Biochemist: What is the starting design, and how does it sit on its target?

The target, from the copper-exporting ATPase of Granulibacter bethesdensis: MTPTTILAIKGMTCEGCVNAVRRILLAVPGVSDASVTLGRAEISGGETARLMEAVRDAGFGAEILATE

The starting antibody Fv: VH: EVKLVESGGGLVQPGGSLKLSCAASGITFSSSYMSWVRQTPEKRLEWVAYISSRSSIIYYPDTVKGRFTISRDNAKNSLYLQMSSLRSEDTAMYYCARERFGDDDPLHMDVWGAGTTVTVSS VL: DIQMTQSPSSLSASLGGKVTITCKASQDISNFVAWYQHKPGKGPRLLIQYASTLRPDIPSRFTGSGSGRDYSFSISNLEPEDIAIYYCLQEYRHFTFGGGTQLEIK

Co-folded model of the target and the binder:
């Protein structure tokens, strides 16, 4: 089973930012899929710490809402 | 005024190595994501490498993975592409391109340099 | 990997006319398509992002549309400076360019 991480993304106030965050998350090793909507991301795979770092590297805030 | 200038292109034999540089001015380089993109002689554009602002995310397509290394020096506002094990298929005009993230403005590869030519030939 | 099939590979059209270029993605890419203009001696120029959103400095005679897997780009009221190669780019999963379309004006 591929772990799923749900993040709240802070500072994602425009719809164009959604694609940017999605592309960054997909670049994290081990990520198979990322579903991003305004303020929220659902990620399959990847290490949670690396997902958080990637979002923060892009200049957004990130908080874990759930992990499976 | 935002400007990117590539350098370091040249003629190299197959199997050789070359390091490209991209100097940035007029942008906040340390908050920009950067890519290398090449245009082949057949006029196809191919994305070659991607690096995040703090180098925490780096990605290569399979065509260059293991042969090319992207890096950056934020203190010098500079982006690099170290190419090794070069093949004739790597002959192209190489561009650096900027993406911004972290603002409320949508970001894409919106600033490009004019390119530097790499020719891999015996 | 996502493939982008761009058509046609070349076009010839009259001044003042209209041309349309298409790109088909190998999967649904949710409008994450950009369109670029490339002229010799310069880097590519971003015209349209997110399938249909014009960059602020781009004339409205450039338009983009589409959804899912099927995207179109049009130039109306063709001018001589529009001679260039045009590319689509998917931004859904990394980056894949279409094969390009050379526009000539007769």
């Amino acid at each position: 089973m591929t772990p799923t991480t749900i993040l709240a993304i802070k500072g994602m106030t425009c719809e164009g930012c959604v694609n940017a965050v999605r592309r960054i998350l997909l670049a994290v090793p081990g990520v198979s899929d990322a579903s991003v909507t305004l303020g929220r991301a659902e990620i399959s795979g990847g290490e949670t710490a690396r997902l958080m770092e990637a979002v923060r590297d892009a200049g957004f805030g990130a908080e874990i809402l759930a992990t499976e | 005024e935002v400007k990117l200038v590539e350098s370091g292109g040249g003629l190299v034999q197959p199997g050789g190595s070359l390091k490209l540089s991209c100097a940035a001015s007029g942008i906040t380089f340390s908050s920009s994501y950067m890519s290398w993109v090449r245009q082949t002689p057949e006029k196809r554009l191919e994305w070659v490498a991607y690096i995040s602002s703090r180098s925490s995310i780096i990605y290569y397509p399979d065509t260059v993975k293991g042969r090319f290394t992207i890096s950056r020096d934020n203190a010098k506002n500079s982006l690099y592409l170290q190419m090794s094990s070069l093949r004739s298929e790597d002959t192209a005009m190489y561009y650096c391109a900027r993406e911004r993230f972290g603002d409320d403005d949508p970001l894409h590869m919106d600033v490009w340099g004019a390119g530097t030519t790499v020719t891999v030939s015996s | 990997d996502i493939q982008m099939t761009q058509s046609p590979s070349s076009l010839s059209a009259s001044l003042g006319g209209k041309v349309t270029i298409t790109c088909k993605a190998s999967q649904d890419i949710s409008n994450f398509v950009a369109w670029y203009q490339h002229k010799p001696g310069k880097g590519p120029r971003l015209l349209i992002q997110y399938a249909s959103t014009l960059r602020p400095d781009i004339p409205s005679r450039f338009t983009g549309s589409g959804s899912g897997r099927d995207y179109s780009f049009s130039i109306s009221n063709l001018e001589p400076e529009d001679i260039a190669i045009y590319y689509c780019l998917q931004e859904y999963r990394h980056f894949t360019f279409g094969g390009g379309t050379q526009l000539e004006i007769k």

Structural biologist: All the structures and binding outcomes here come from computation, and none is a measurement. Numbering runs sequentially along each chain.

The antibody lies across two target helices. Heavy-chain CDR-H2 clusters around target Asp57, while heavy-chain Tyr33, Ile57 and Phe101 cover a nonpolar patch that includes target Ala20, Ile24, Ala27 and Ala58. Heavy-chain Glu99 forms a salt bridge with target Arg23, and light-chain CDR-L3 runs along target Asn19, Arg22, Arg23 and Leu26.

Biochemist: Is the heavy-chain Ser52→Asp mutant predicted to strengthen or weaken binding?

Structural biologist: To weaken it, so the starting design remains the baseline. This CDR-H2 serine hydrogen-bonds to target Asp57. Aspartate would put one negative charge beside another, a plausible cause, but the mutant's placement is too uncertain to read contacts from.

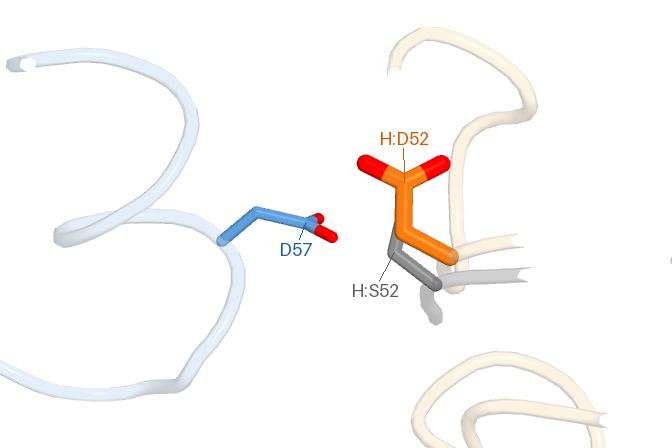
Heavy-chain Ser52→Asp beside target Asp57, with the old side chain gray, the new one orange and target residues blue. In every panel, a dashed line is a polar contact in that particular model; the description keeps to bonds found in a majority of the models.

Biochemist: Do heavy-chain Ser53→Gly and Arg54→Lys together bring a gain in affinity?

Structural biologist: Yes, predicted affinity improves, and this becomes the baseline. The contacts don't explain why. Position 53 loses its backbone hydrogen bond to target Asp57, and Lys54 keeps arginine's backbone bond and packing there without the salt bridge. Glycine may let the loop settle more comfortably, but this pair can't separate the two effects.

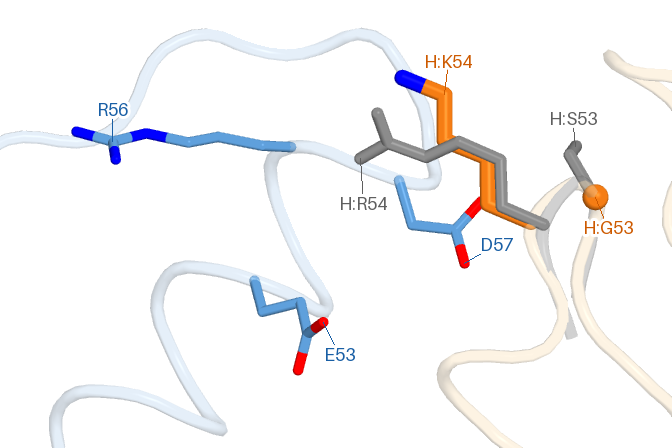
Heavy-chain Ser53→Gly and Arg54→Lys with target Glu53, Arg56 and Asp57.

Biochemist: Is binding lost with heavy-chain Asp103→Gly?

Structural biologist: No, it's predicted to be preserved, and the baseline stands. This CDR-H3 aspartate only grazes target Cys14, and glycine grazes Cys14 and Cys17. Heavy-chain Ser56 loses a backbone bond to target Arg50 at no evident cost.

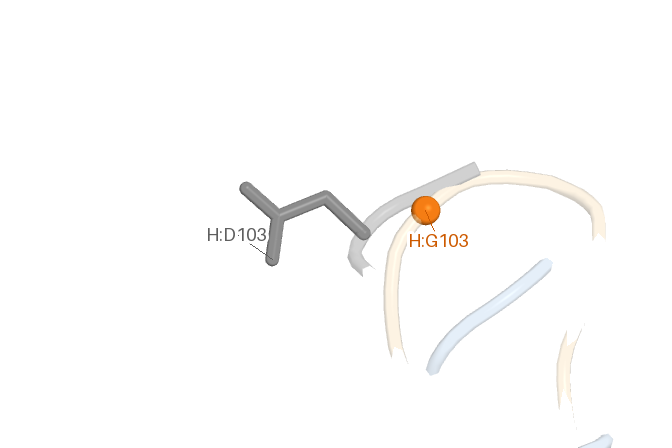
Heavy-chain Asp103→Gly, with the old binder overlaid on the new pose and no target residue near enough to draw.

Biochemist: Should light-chain Glu91→Asp strengthen or weaken binding?

Structural biologist: Neither; predicted binding stays about the same, so Glu91 remains. The shorter CDR-L3 side chain keeps its charge and rests against target Arg23, which glutamate only brushed. Heavy-chain Gly53 gains a backbone bond to target Asp57, while heavy-chain Phe101 leaves target Phe60, so the changes may offset each other.

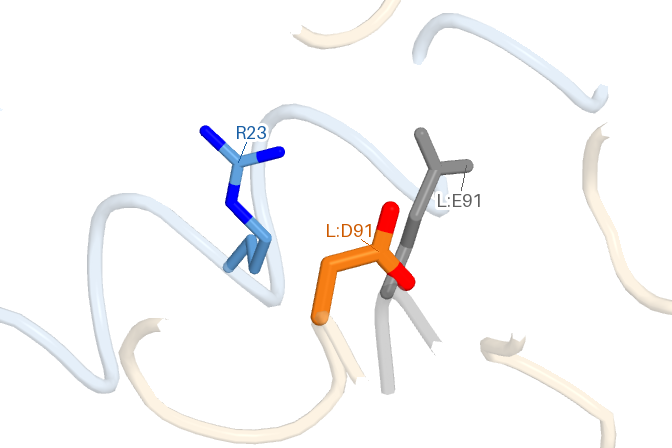
Light-chain Glu91→Asp beside target Arg23.

Biochemist: Is heavy-chain Asp103→Val a gain-of-affinity swap?

Structural biologist: No, computed affinity is essentially unchanged, and Asp103 stays. Valine trades a faint contact with target Cys14 for one with Cys17. Since acidic, tiny and nonpolar residues fare alike, this position probably contributes little.

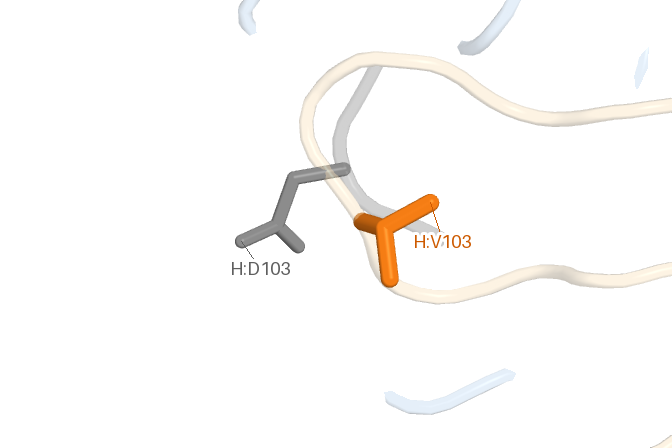
Heavy-chain Asp103→Val, with no target residue close enough to show.

Biochemist: Does heavy-chain Ser52→His cost any binding?

Structural biologist: Yes, modelled binding declines, so serine stays. Histidine reaches target Ile24 but gives up the hydrogen bond to Asp57. A small hydroxyl seems to suit this spot better than a bulky ring.

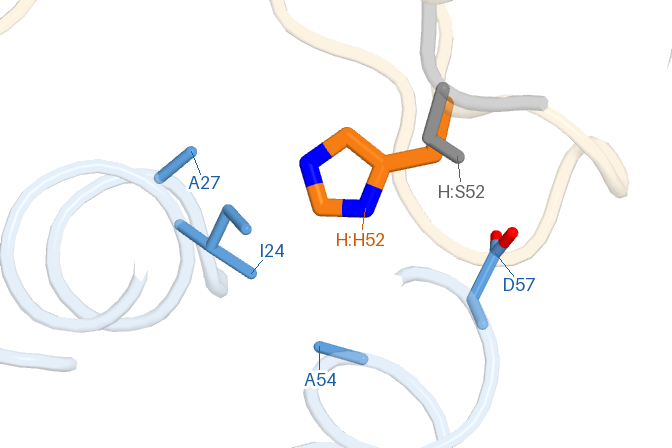
Heavy-chain Ser52→His among target Ile24, Ala27, Ala54 and Asp57.

Biochemist: Is heavy-chain Lys54→Asn expected to strengthen or weaken binding?

Structural biologist: It's expected to weaken it, and lysine is kept. Asparagine retains the backbone bond and packing at target Asp57 and even adds a hydrogen bond, so the contacts alone don't account for this. Removing a positive charge near that aspartate may cost more than the new bond returns.

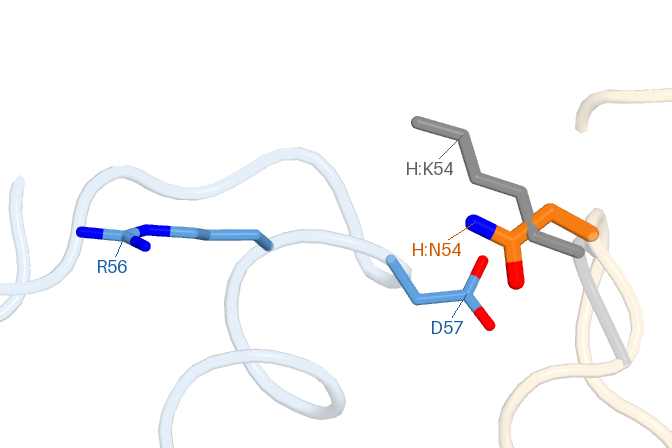
Heavy-chain Lys54→Asn with target Arg56 and Asp57.

Biochemist: Does heavy-chain Tyr50→Trp raise affinity?

Structural biologist: Yes, predicted affinity rises, making this the baseline. The CDR-H2 tyrosine only skims target Arg23 and Ala27, whereas tryptophan lies against Ile24 and Ala27. Its larger ring probably covers the nonpolar patch better. The gain comes even though heavy-chain Leu107 loses a backbone bond to target Arg23 and light-chain Arg93 nears the like-charged target Arg22.

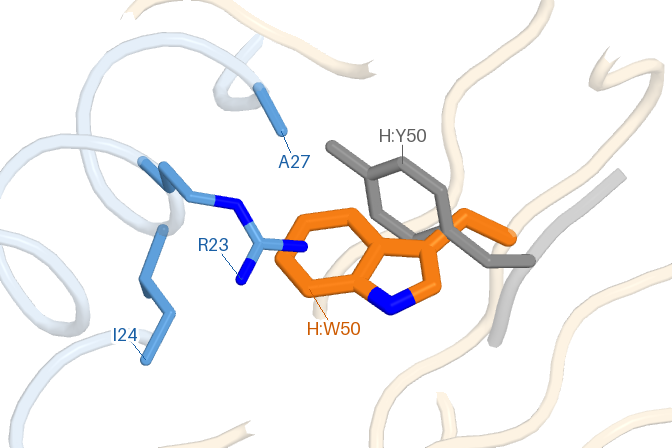
Heavy-chain Tyr50→Trp with target Arg23, Ile24 and Ala27.

Biochemist: Is binding lost with heavy-chain Trp50→Tyr plus light-chain Tyr92→Pro?

Structural biologist: Yes, predicted binding falls sharply, and neither swap is kept. Position 50 loses its close fit to target Ile24 and Ala27. In CDR-L3, proline keeps the backbone bond to target Arg22 but loses tyrosine's packing against it, and light-chain Arg93 releases the backbone of target Ser32. Either swap could contribute.

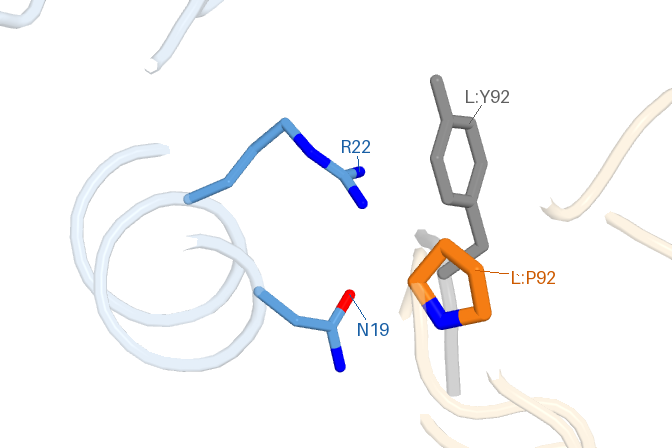
Light-chain Tyr92→Pro, one of this mutant's two swaps, with target Asn19 and Arg22.

Biochemist: Which way does heavy-chain Leu107→Val move binding?

Structural biologist: Neither way appreciably in the prediction, so Leu107 stays. This CDR-H3 leucine contacts target Ala20 and Ile24, while the shorter valine merely brushes Arg23. Heavy-chain Tyr33 gains a hydrogen bond to the backbone of target Ala58, which may compensate.

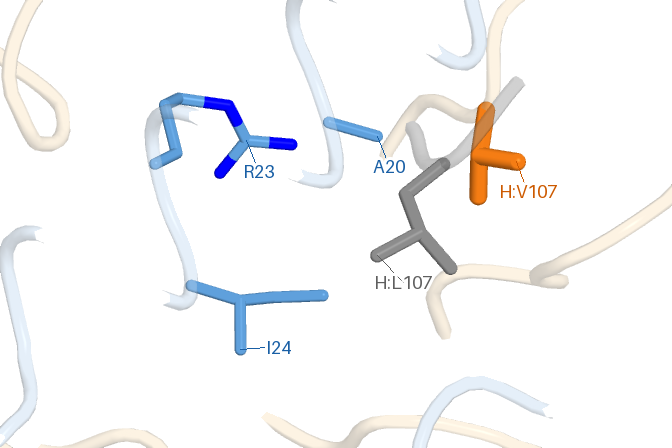
Heavy-chain Leu107→Val with target Ala20, Arg23 and Ile24.

Biochemist: Is light-chain Tyr92→Pro alone a gain-of-affinity swap?

Structural biologist: No, it greatly reduces predicted affinity, and tyrosine stays. Both the packing and the backbone bond at target Arg22 disappear. Light-chain Glu91 also loses its backbone bond to target Asn19, and heavy-chain Phe101 leaves target Ile24. Both proline mutants lack the aromatic ring against Arg22, a likely cause, and proline may also distort the loop.

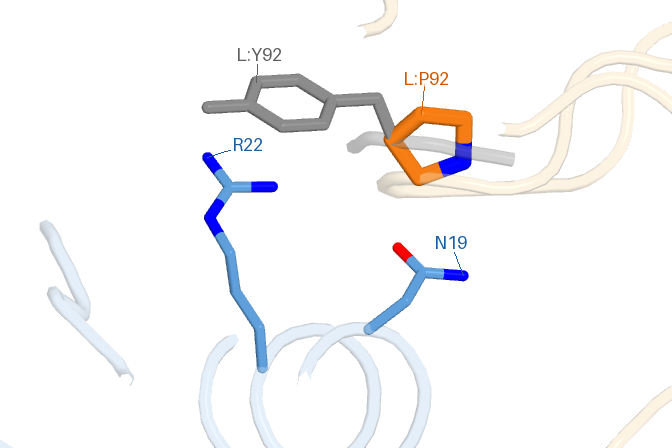
Light-chain Tyr92→Pro with target Asn19 and Arg22.

Biochemist: Does binding suffer with heavy-chain Trp50→Tyr and light-chain Phe95→Leu?

Structural biologist: Yes, computed binding declines, and the baseline holds. Tyr50 hardly reaches target Ile24, and in CDR-L3 leucine loses most of phenylalanine's contact with target Arg23. Tyrosine is already the less favored residue at 50, so the leucine's share is unclear.

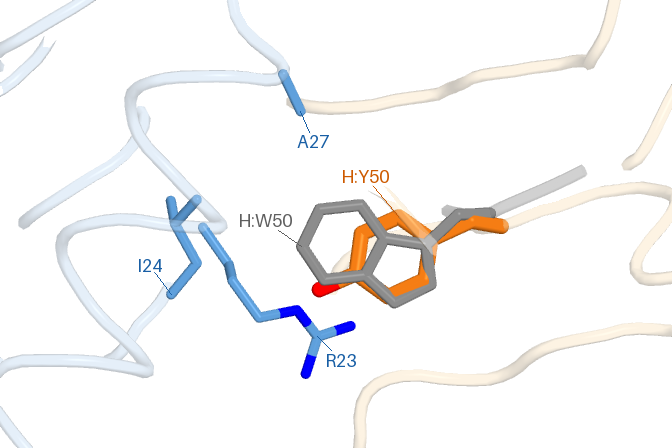
Heavy-chain Trp50→Tyr, one of this mutant's two swaps, with target Arg23, Ile24 and Ala27.

Biochemist: Would heavy-chain Trp50→Tyr with light-chain Arg93→Pro strengthen or weaken binding?

Structural biologist: It's predicted to weaken it greatly, so both are dropped. Tryptophan's packing goes again. Proline contacts target Arg23 and Leu26 and removes the like-charge encounter with Arg22, but forfeits arginine's hydrogen bond to the Ser32 backbone and its salt bridge with Asp33. Neighboring light-chain Tyr92 loses its backbone bond to target Arg22. That suggests a disturbed CDR-L3, though proline's effect isn't isolated.

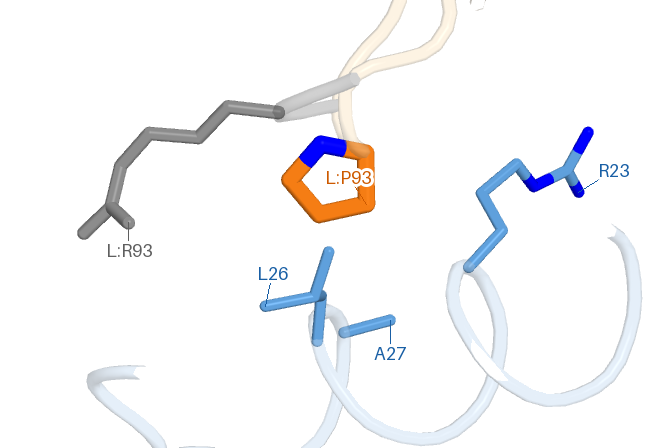
Light-chain Arg93→Pro with target Arg23, Leu26 and Ala27, the old binder overlaid on the new pose.

Biochemist: Does heavy-chain Ile57→Leu improve affinity?

Structural biologist: Yes, modelled affinity improves, and this becomes the baseline. In CDR-H2, leucine keeps isoleucine's contacts with target Ala27, Val28 and Ala54 and adds Ile24, which heavy-chain Trp50 relinquishes. Branching farther from the backbone may fit the space between the helices better. Light-chain Arg93 also gains hydrogen bonds to the backbone of target Leu26 and Val31, so some benefit may be indirect.

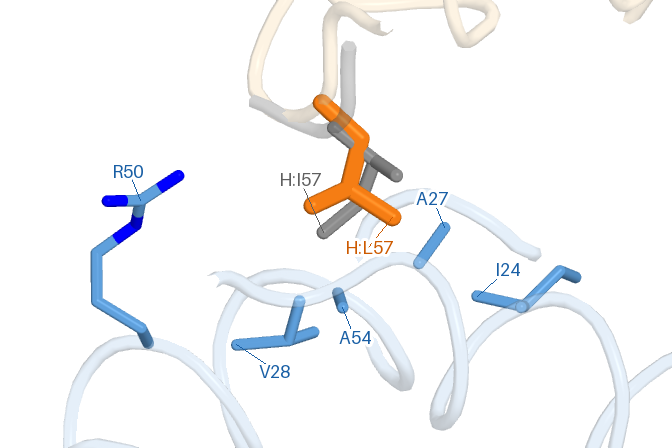
Heavy-chain Ile57→Leu among target Ile24, Ala27, Val28, Arg50 and Ala54.

Biochemist: Is binding lost with heavy-chain Ser52→Leu and Lys54→Arg?

Structural biologist: Yes, predicted binding drops, and the baseline is unchanged. Leucine presses against target Ile24, Ala54 and Asp57 but cannot make serine's hydrogen bond. Arginine keeps lysine's contacts with Asp57. Position 52 is the likelier cause, though the pair can't establish that.

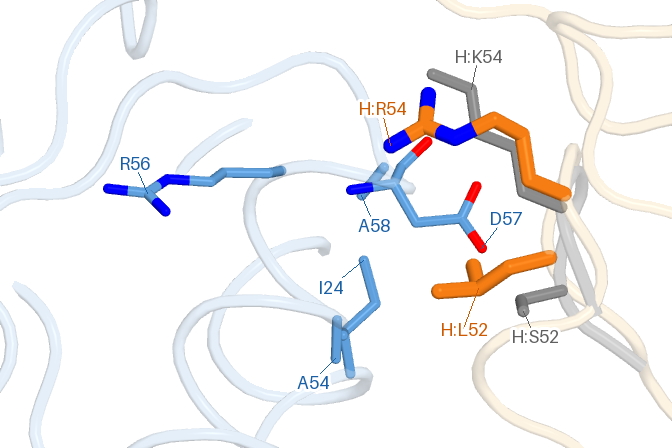
Heavy-chain Ser52→Leu and Lys54→Arg with target Ile24, Ala54, Arg56, Asp57 and Ala58.

Biochemist: Does heavy-chain Ser52→Leu by itself strengthen or weaken binding?

Structural biologist: It's predicted to weaken it, so serine stays. The hydrogen bond to target Asp57 again gives way to packing, while heavy-chain Phe101 loses target Ala20 and Ile24, and heavy-chain Trp50 shifts from target Ala27 to Ile24. The extra bulk seems to displace useful contacts.

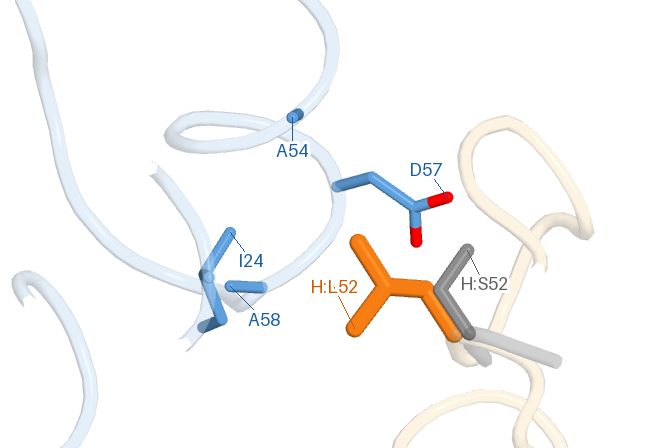
Heavy-chain Ser52→Leu with target Ile24, Ala54, Asp57 and Ala58.

Biochemist: And is heavy-chain Lys54→Arg alone a gain-of-affinity swap?

Structural biologist: No, predicted affinity is about the same, so lysine remains. Arginine preserves the contacts with target Asp57 and adds a hydrogen bond to the backbone of Arg56. Either positive residue seems to serve. That hints that Gly53 drove the earlier paired gain, although the surrounding sequence has since changed.

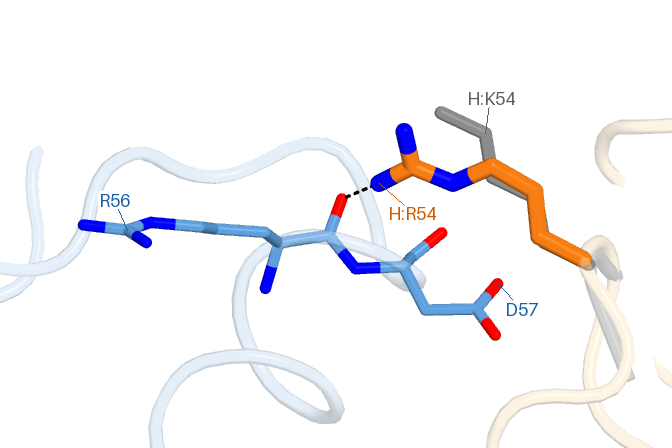
Heavy-chain Lys54→Arg with target Arg56 and Asp57.

Biochemist: Which design comes out best overall?

Structural biologist: The one carrying heavy-chain Tyr50→Trp, Ser53→Gly, Arg54→Lys and Ile57→Leu, all in CDR-H2. It is predicted to bind far better than the start, with a confidently modelled interface.

Its sequence: VH: EVKLVESGGGLVQPGGSLKLSCAASGITFSSSYMSWVRQTPEKRLEWVAWISGKSSLIYYPDTVKGRFTISRDNAKNSLYLQMSSLRSEDTAMYYCARERFGDDDPLHMDVWGAGTTVTVSS VL: DIQMTQSPSSLSASLGGKVTITCKASQDISNFVAWYQHKPGKGPRLLIQYASTLRPDIPSRFTGSGSGRDYSFSISNLEPEDIAIYYCLQEYRHFTFGGGTQLEIK

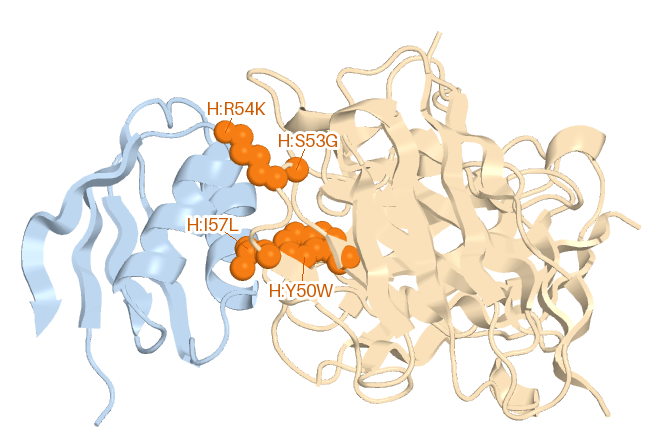
The final complex, with the target pale blue, the binder pale orange and the side chains that differ from the start as orange spheres.

Biochemist: So what does this target want from a binder?

Structural biologist: The predictions favor well-fitted nonpolar side chains over target Ala20, Ile24, Ala27, Val28, Ala54 and Ala58, especially heavy-chain Trp50 and Leu57, alongside Tyr33 and Phe101. Around target Asp57, they favor hydrogen bonds from small heavy-chain residues, Ser52 and Ser56, with Gly53 in the loop and lysine or arginine at 54.

On the light chain, they favor aromatic Tyr92 against target Arg22. The best design also keeps light-chain Arg93 bonded to the target backbone, with light-chain Phe95 and heavy-chain Glu99 meeting target Arg23, though none of those three is tested alone.

Heavy-chain 103 and 107 and light-chain 91 tolerate the swaps tried without predicted gain. The predictions argue against acid or bulk at heavy-chain 52, neutral asparagine at heavy-chain 54, and proline at light-chain 92 and probably 93.